Client: The site I am looking at has a methionine set among lysines on a helical face of a bL12 family ribosomal protein from Treponema. My binder is a nanobody.

Target sequence: MKKIIHIIITITFLALLNSCTHNSNDDIKKDSPSTNITQNQFSQNSTDNEEEQAEFTVILESFDPAKKMDVIKAVKAATGLGLKEAMAIVTGAPQVVKEGVSKADADKLIADITAAGGKVSKK

Starting nanobody: QVQLQESGGGLVEAGGSLRLSCLGSGLFSSIALLGWFRQAPGKEREFVASIEMGNGNTNYADSVKGRFTISRDNAKNTVYLQMSSLKPEDTAVYYCAGLTDDEDEVWGQGTQVTVSS

Consultant: That is the target's Met69, counting sequentially along each chain rather than by an antibody scheme. Every structure and outcome I describe is computed, not measured.

Client: The binder's Glu52, in CDR2, forms a salt bridge with the target's Lys68, hydrogen-bonds to Thr91 and touches Met87. Its Leu99, in CDR3, rests against the target's Met69, Ile72, Lys73 and Leu83. What would you expect from E52Q with L99V?

Consultant: Expect weaker binding, likely, with no reliable predicted pose. Glutamine gives up the charge and valine shortens the reach into a hydrophobic patch; either could be responsible.

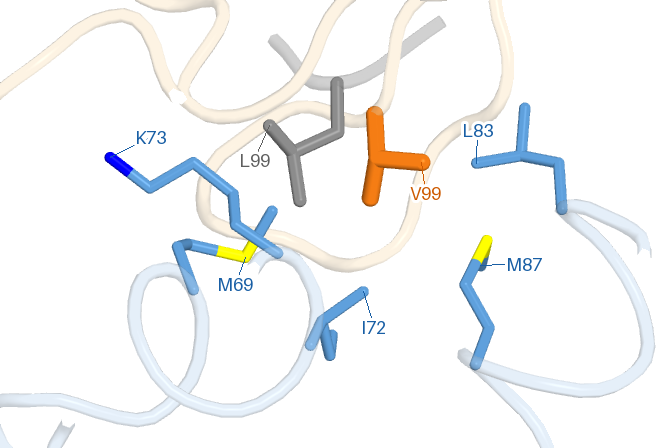
L99V near the target's Met69, Ile72, Lys73 and Leu83, with old side chains gray, new ones orange and target residues blue. In every panel, a dashed line is a polar contact in that particular model; the description keeps to bonds found in a majority of the models.

Client: Take E52K with D101Y, where the binder's Asp101 only grazes the target's Lys76 and Leu83. Is my colleague right that this binds more poorly than the starting design?

Consultant: Yes, according to the prediction, which finds no convincing placement. A lysine facing the target's Lys68 plausibly turns attraction into repulsion, though the tyrosine may contribute.

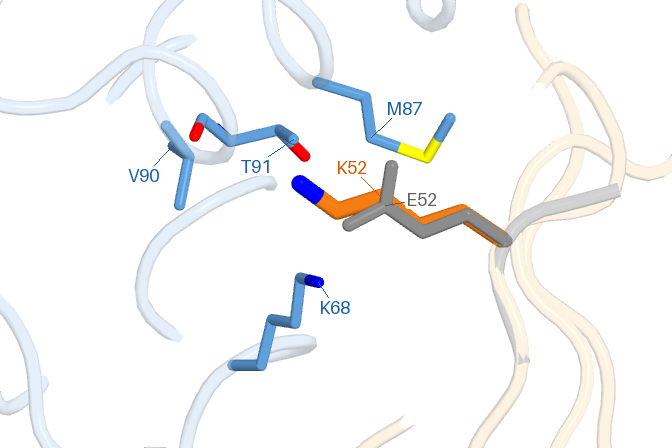
E52K laid onto the earlier pose, near the target's Lys68, Met87 and Thr91.

Client: The binder's Leu33, in CDR1, lies against Met69. Would L33I with L99V hurt its grip?

Consultant: Yes, predicted binding weakens and the pose is uncertain. Both replacements are hydrophobic but branch nearer the backbone, so shape may matter around Met69.

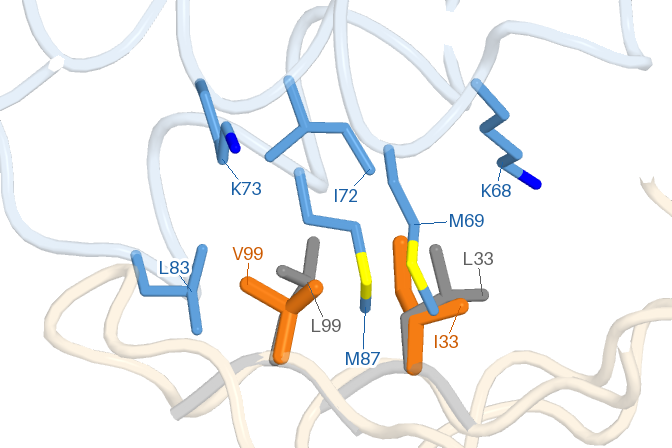
L99V and L33I laid onto the earlier pose, near the target's Met69, Ile72 and Leu83.

Client: Neither Ile31 in CDR1 nor Gly54 in CDR2 makes steady target contact. How would you describe the impact of I31V with G54E?

Consultant: Strongly positive, the prediction says. Val31 still makes no lasting contact, while Glu54 forms a salt bridge with the target's Lys84. That pairing is the likelier explanation, though it is not isolated. Both substitutions are kept in the best design so far.

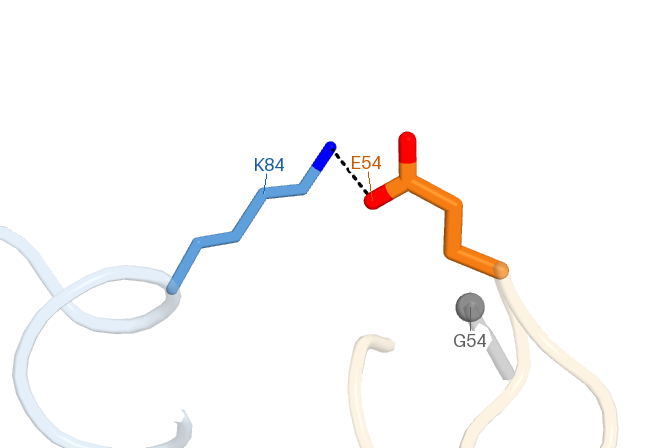
G54E beside the target's Lys84.

Client: In CDR3, Leu99 occupies its patch, Asp101 skims Lys76 and Leu83, and Glu105 sits near the target's like-charged Asp70. Is combining L99K, D101K and E105Y likely to be harmful?

Consultant: Yes, likely very harmful, with no dependable modelled pose. I suspect the cost of putting charge into a hydrophobic patch and adding lysines near the target's own.

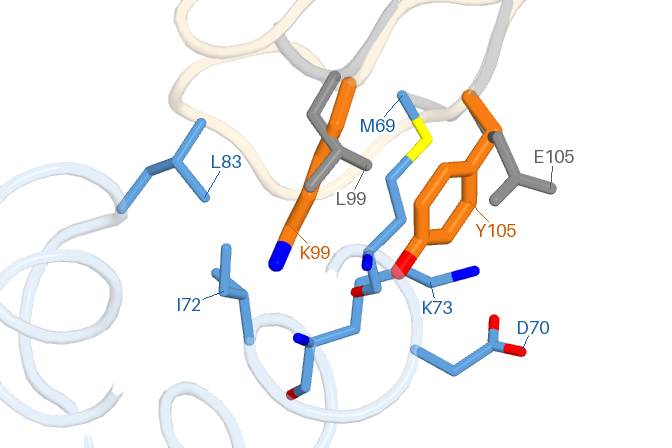
L99K and E105Y laid onto the earlier pose, near the target's Met69, Asp70 and Lys73.

Client: The binder's Asn59 hydrogen-bonds to Lys68, and its Gly98 brushes Met69. What would you expect from N59Y and G98Q, plus D101G at that lightly touching aspartate?

Consultant: Expect much weaker binding; the predicted complex is unreliable. Tyrosine may forfeit the hydrogen bond, and moving a glycine could reshape CDR3, but these effects cannot be separated.

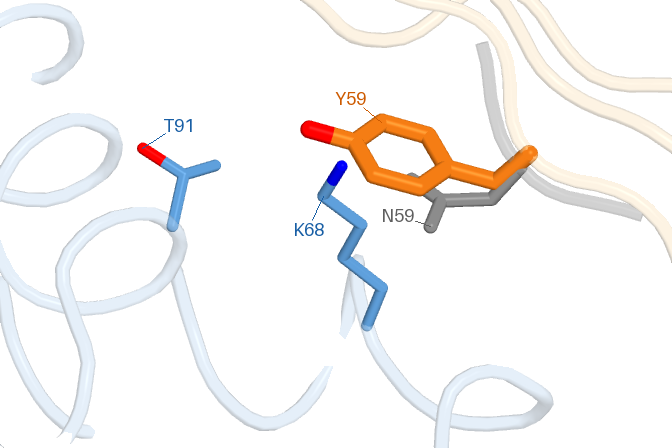
N59Y laid onto the earlier pose, near the target's Lys68 and Thr91.

Client: Leu33 now contacts Lys68 as well as Met69, and the binder's Thr100, next to Leu99, just reaches Leu83. My colleague thinks L33W, L99E and T100F together bind more poorly than the best design so far. True?

Consultant: Your colleague is right by a wide predicted margin, and no clear pose emerges. The rings may crowd the interface, and glutamate is a poor chemical match for Ile72 and Leu83.

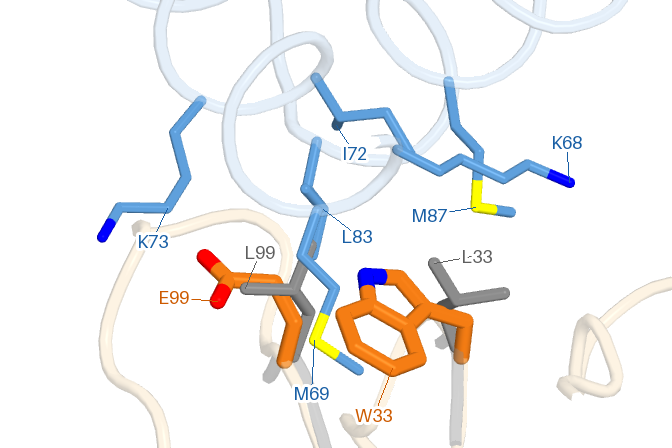
L99E and L33W laid onto the earlier pose, near the target's Lys68, Met69, Ile72 and Leu83.

Client: Would E54Y with L99G hurt the grip? They replace the partner of Lys84 and the leucine on the hydrophobic patch.

Consultant: Yes, severely in the model, which cannot settle on an arrangement. Tyrosine cannot make the salt bridge, and glycine presumably leaves the patch uncovered.

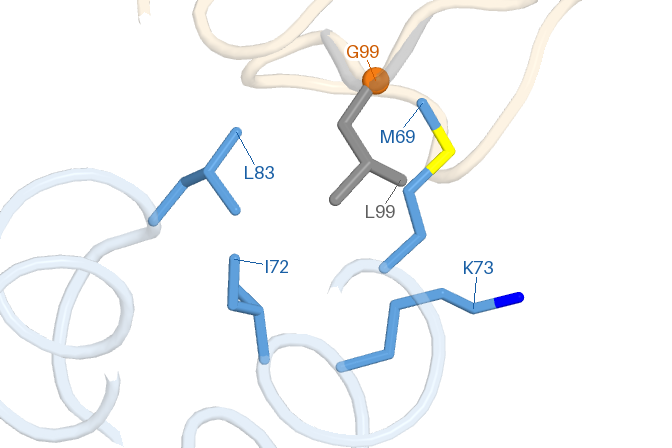
L99G laid onto the earlier pose, near the target's Met69, Ile72, Lys73 and Leu83.

Client: The binder's Glu103 lies along Lys76 and forms a salt bridge with it. How would you describe E103W, combined with L99I on the patch?

Consultant: Very negative, most likely, and the computed pose is doubtful. Tryptophan removes a charge pair, while isoleucine keeps leucine's size but changes its shape. Either might matter.

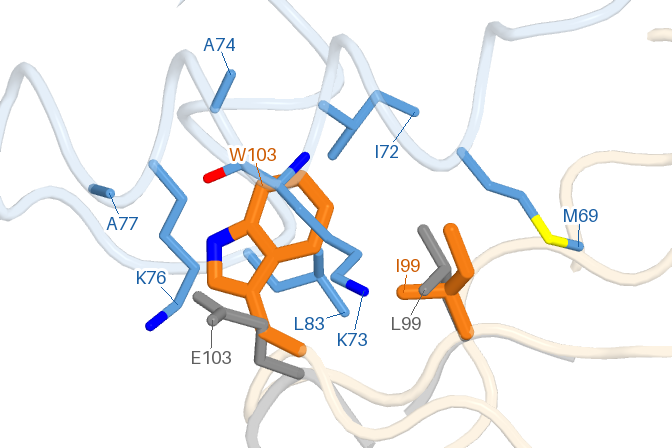
E103W and L99I laid onto the earlier pose, near the target's Met69, Lys73 and Lys76.

Client: The binder's Ala32 touches Leu83 and Met87, while its Asn57 has no steady partner. Is A32Y with N57I likely to be harmful?

Consultant: No, it is predicted to be beneficial. Tyr32 spreads across Leu83, Lys84 and Met87, and Ile57 lightly meets Lys68 and Thr91. Glu52 gains packing against Thr91 and the binder's Asp104 against Lys73, although Glu103 loses its hold on Lys76. Covering more nonpolar surface probably outweighs that loss. Both substitutions carry forward.

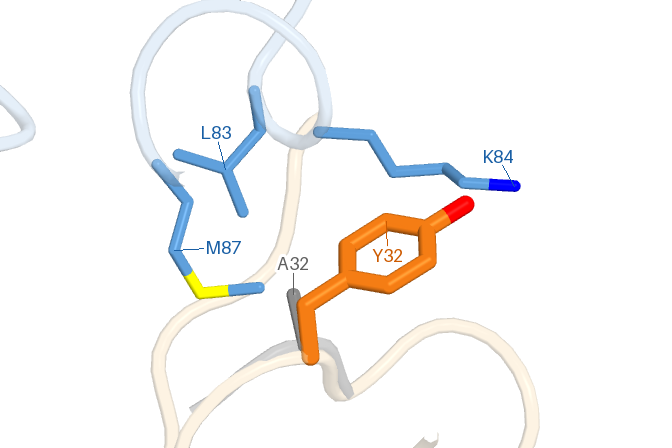
A32Y near the target's Leu83, Lys84 and Met87, with the old binder laid onto the new pose.

Client: Gly98 still brushes Met69, Leu99 covers the patch, and Asp101 grazes Lys76 and Leu83. What would you expect from G98R, L99V and D101E?

Consultant: Expect far weaker binding, without a trustworthy predicted pose. Arginine adds bulk and positive charge near a lysine-rich face, and valine again shortens position 99. The glutamate's own effect cannot be read here.

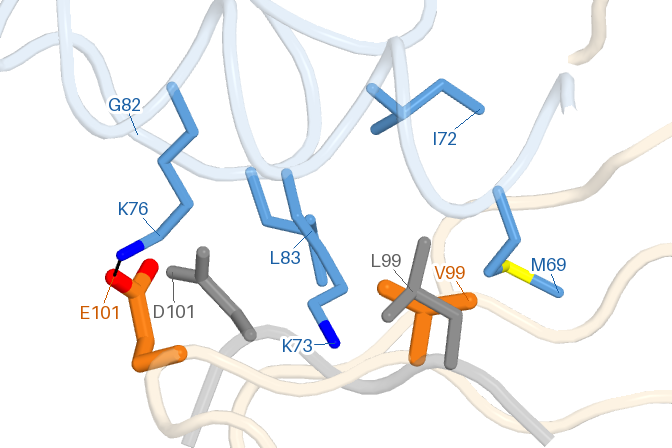
L99V and D101E near the target's Met69, Ile72, Lys76 and Leu83.

Client: Tyr32 and Leu99 both lean on Leu83. Does Y32D with L99Q bind more poorly than the best design so far, as my colleague suspects?

Consultant: Yes, much more poorly in the prediction, with the placement unresolved. Both put polar groups against hydrophobic surface, which probably repays little of the cost of shedding their water.

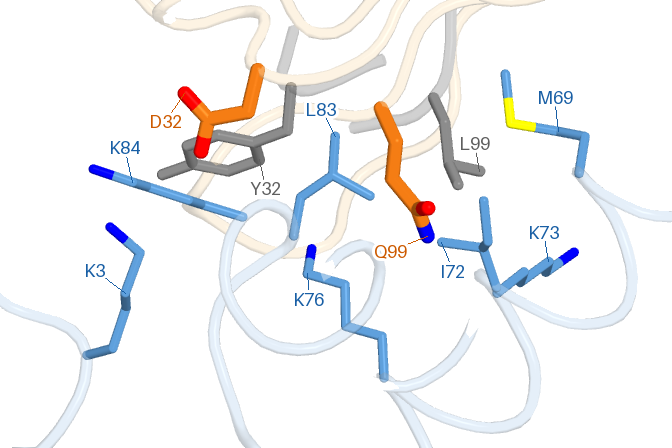
L99Q and Y32D near the target's Met69, Ile72, Leu83 and Lys84.

Client: Ile57 only skims Lys68 and Thr91, as Gly98 does Met69. Would I57T with G98N hurt the grip?

Consultant: Yes, predicted binding falls sharply and no firm pose remains. Such light contacts do not explain that. Every variant replacing Gly98 fares badly, so the loop may need glycine's small size or flexibility, but each includes other substitutions.

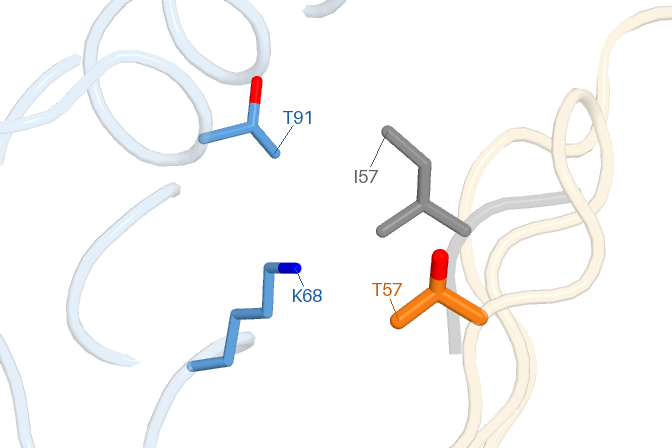
I57T near the target's Lys68 and Thr91.

Client: The binder's Leu34 grazes Met69, and Asp101 grazes Lys76 and Leu83. Glu105, still near Asp70, here lies against Lys73 and forms a salt bridge with it. How would you describe L34V, D101E and E105K together?

Consultant: Positive, by the prediction. Lys105 forms a salt bridge with Asp70 and rests on Met69. Glu101 contacts Leu83 and hydrogen-bonds to its backbone, while Val34 remains marginal. Ile57 settles onto Thr91, and Glu103 gains packing and a backbone hydrogen bond with Lys73; the binder's Phe37 loses contact with Met69, and Asp104 with Lys73. Turning repulsion at Asp70 into attraction is a plausible reason, though not isolated. All three substitutions are kept.

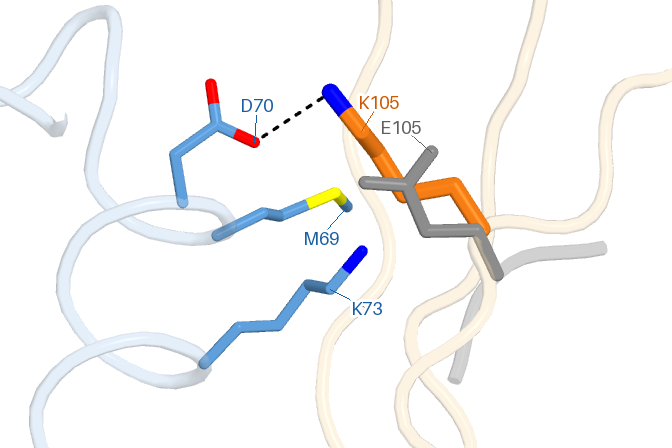
E105K near the target's Met69, Asp70 and Lys73.

Client: The binder's Ser50 sits at the fringe of Lys68, and Glu101 has that backbone bond to Leu83. Is S50T with E101I likely to be harmful?

Consultant: Yes, likely very harmful, and the modelled pose is unreliable. Isoleucine may fit poorly in this acidic loop beside the target's lysines, or threonine may crowd Lys68. The cause is uncertain.

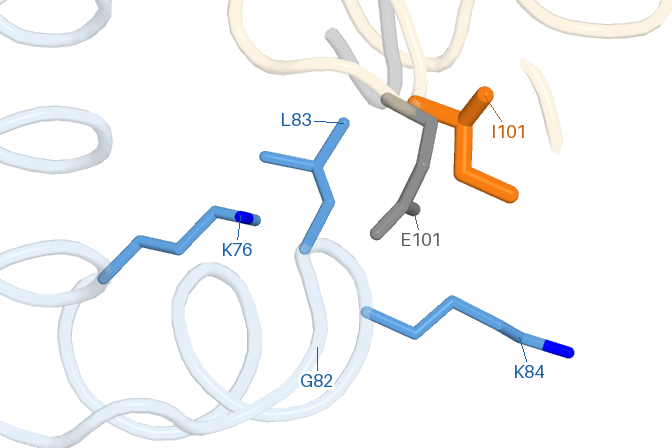
E101I near the target's Lys76, Gly82, Leu83 and Lys84.

Client: Leu33 and Leu99 both press on Met69. What would you expect from L33Q with L99D?

Consultant: Expect far weaker binding, with no credible predicted complex. Surrounding methionine with polar groups presumably sacrifices the hydrophobic packing.

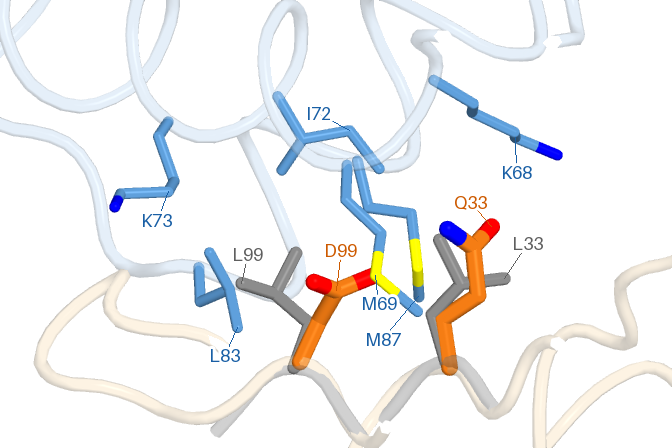
L99D and L33Q laid onto the earlier pose, near the target's Lys68, Met69, Ile72 and Leu83.

Client: Thr100 just reaches Leu83, while Glu101 lies against it and bonds to its backbone. Is my colleague right that T100S with E101D binds more poorly than the best design so far?

Consultant: No, predicted binding is comparable. Ser100 still grazes Leu83, and Asp101 loses the hydrogen bond, only skimming Lys76 and Leu83. Tyr32 picks up Lys84 and Phe37 regains Met69, while Glu103 loses its packing on Lys73. The backbone bond therefore seems dispensable, and either acid appears acceptable. Neither substitution is kept.

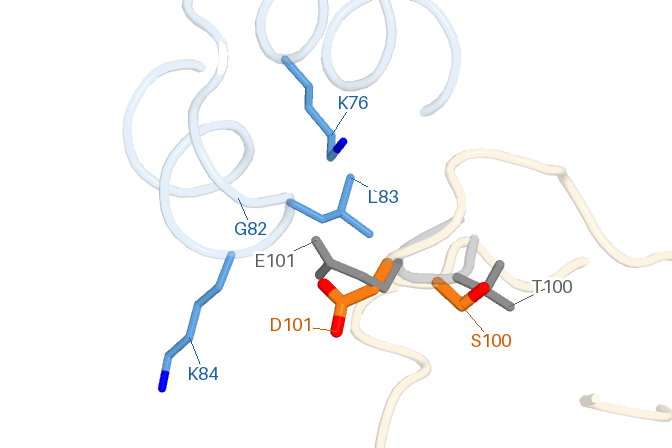
E101D and T100S near the target's Lys76, Gly82, Leu83 and Lys84.

Client: Which design is best overall?

Consultant: The one carrying I31V, A32Y, L34V, G54E, N57I, D101E and E105K. It has a confidently modelled interface and is predicted to bind far better than the start.

Final nanobody: QVQLQESGGGLVEAGGSLRLSCLGSGLFSSVYLVGWFRQAPGKEREFVASIEMENGITNYADSVKGRFTISRDNAKNTVYLQMSSLKPEDTAVYYCAGLTEDEDKVWGQGTQVTVSS

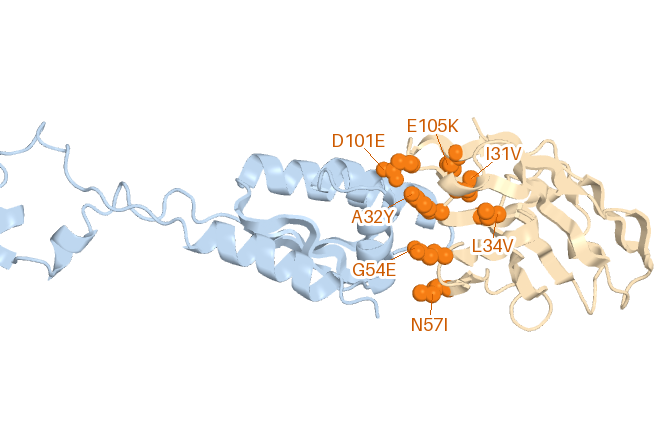
The whole final complex, target pale blue and binder pale orange, with side chains that differ from the start as orange spheres.

Client: What does this target want from a binder?

Consultant: The predictions favor a hydrophobic center ringed by complementary charges. The binder's Leu99 covers Met69, Ile72, Lys73 and Leu83, with Leu33 against Lys68 and Met69. Tyr32 covers Leu83 and Met87, Ile57 meets Thr91, and the framework's Phe47 rests on Pro65 and Ala66.

Around these, they favor binder glutamates at 52, 54 and 103, paired with the target's Lys68, Lys84 and Lys76 respectively. They also favor Asn59 bonded to Lys68, an acid at 101 and a lysine at 105 facing Asp70.

They argue against replacing Leu33, Gly98 or Leu99, even with close relatives of leucine, and against removing the paired acids or pointing positive charge at the target's lysines. Since every variant combines substitutions, each single-position preference remains an inference.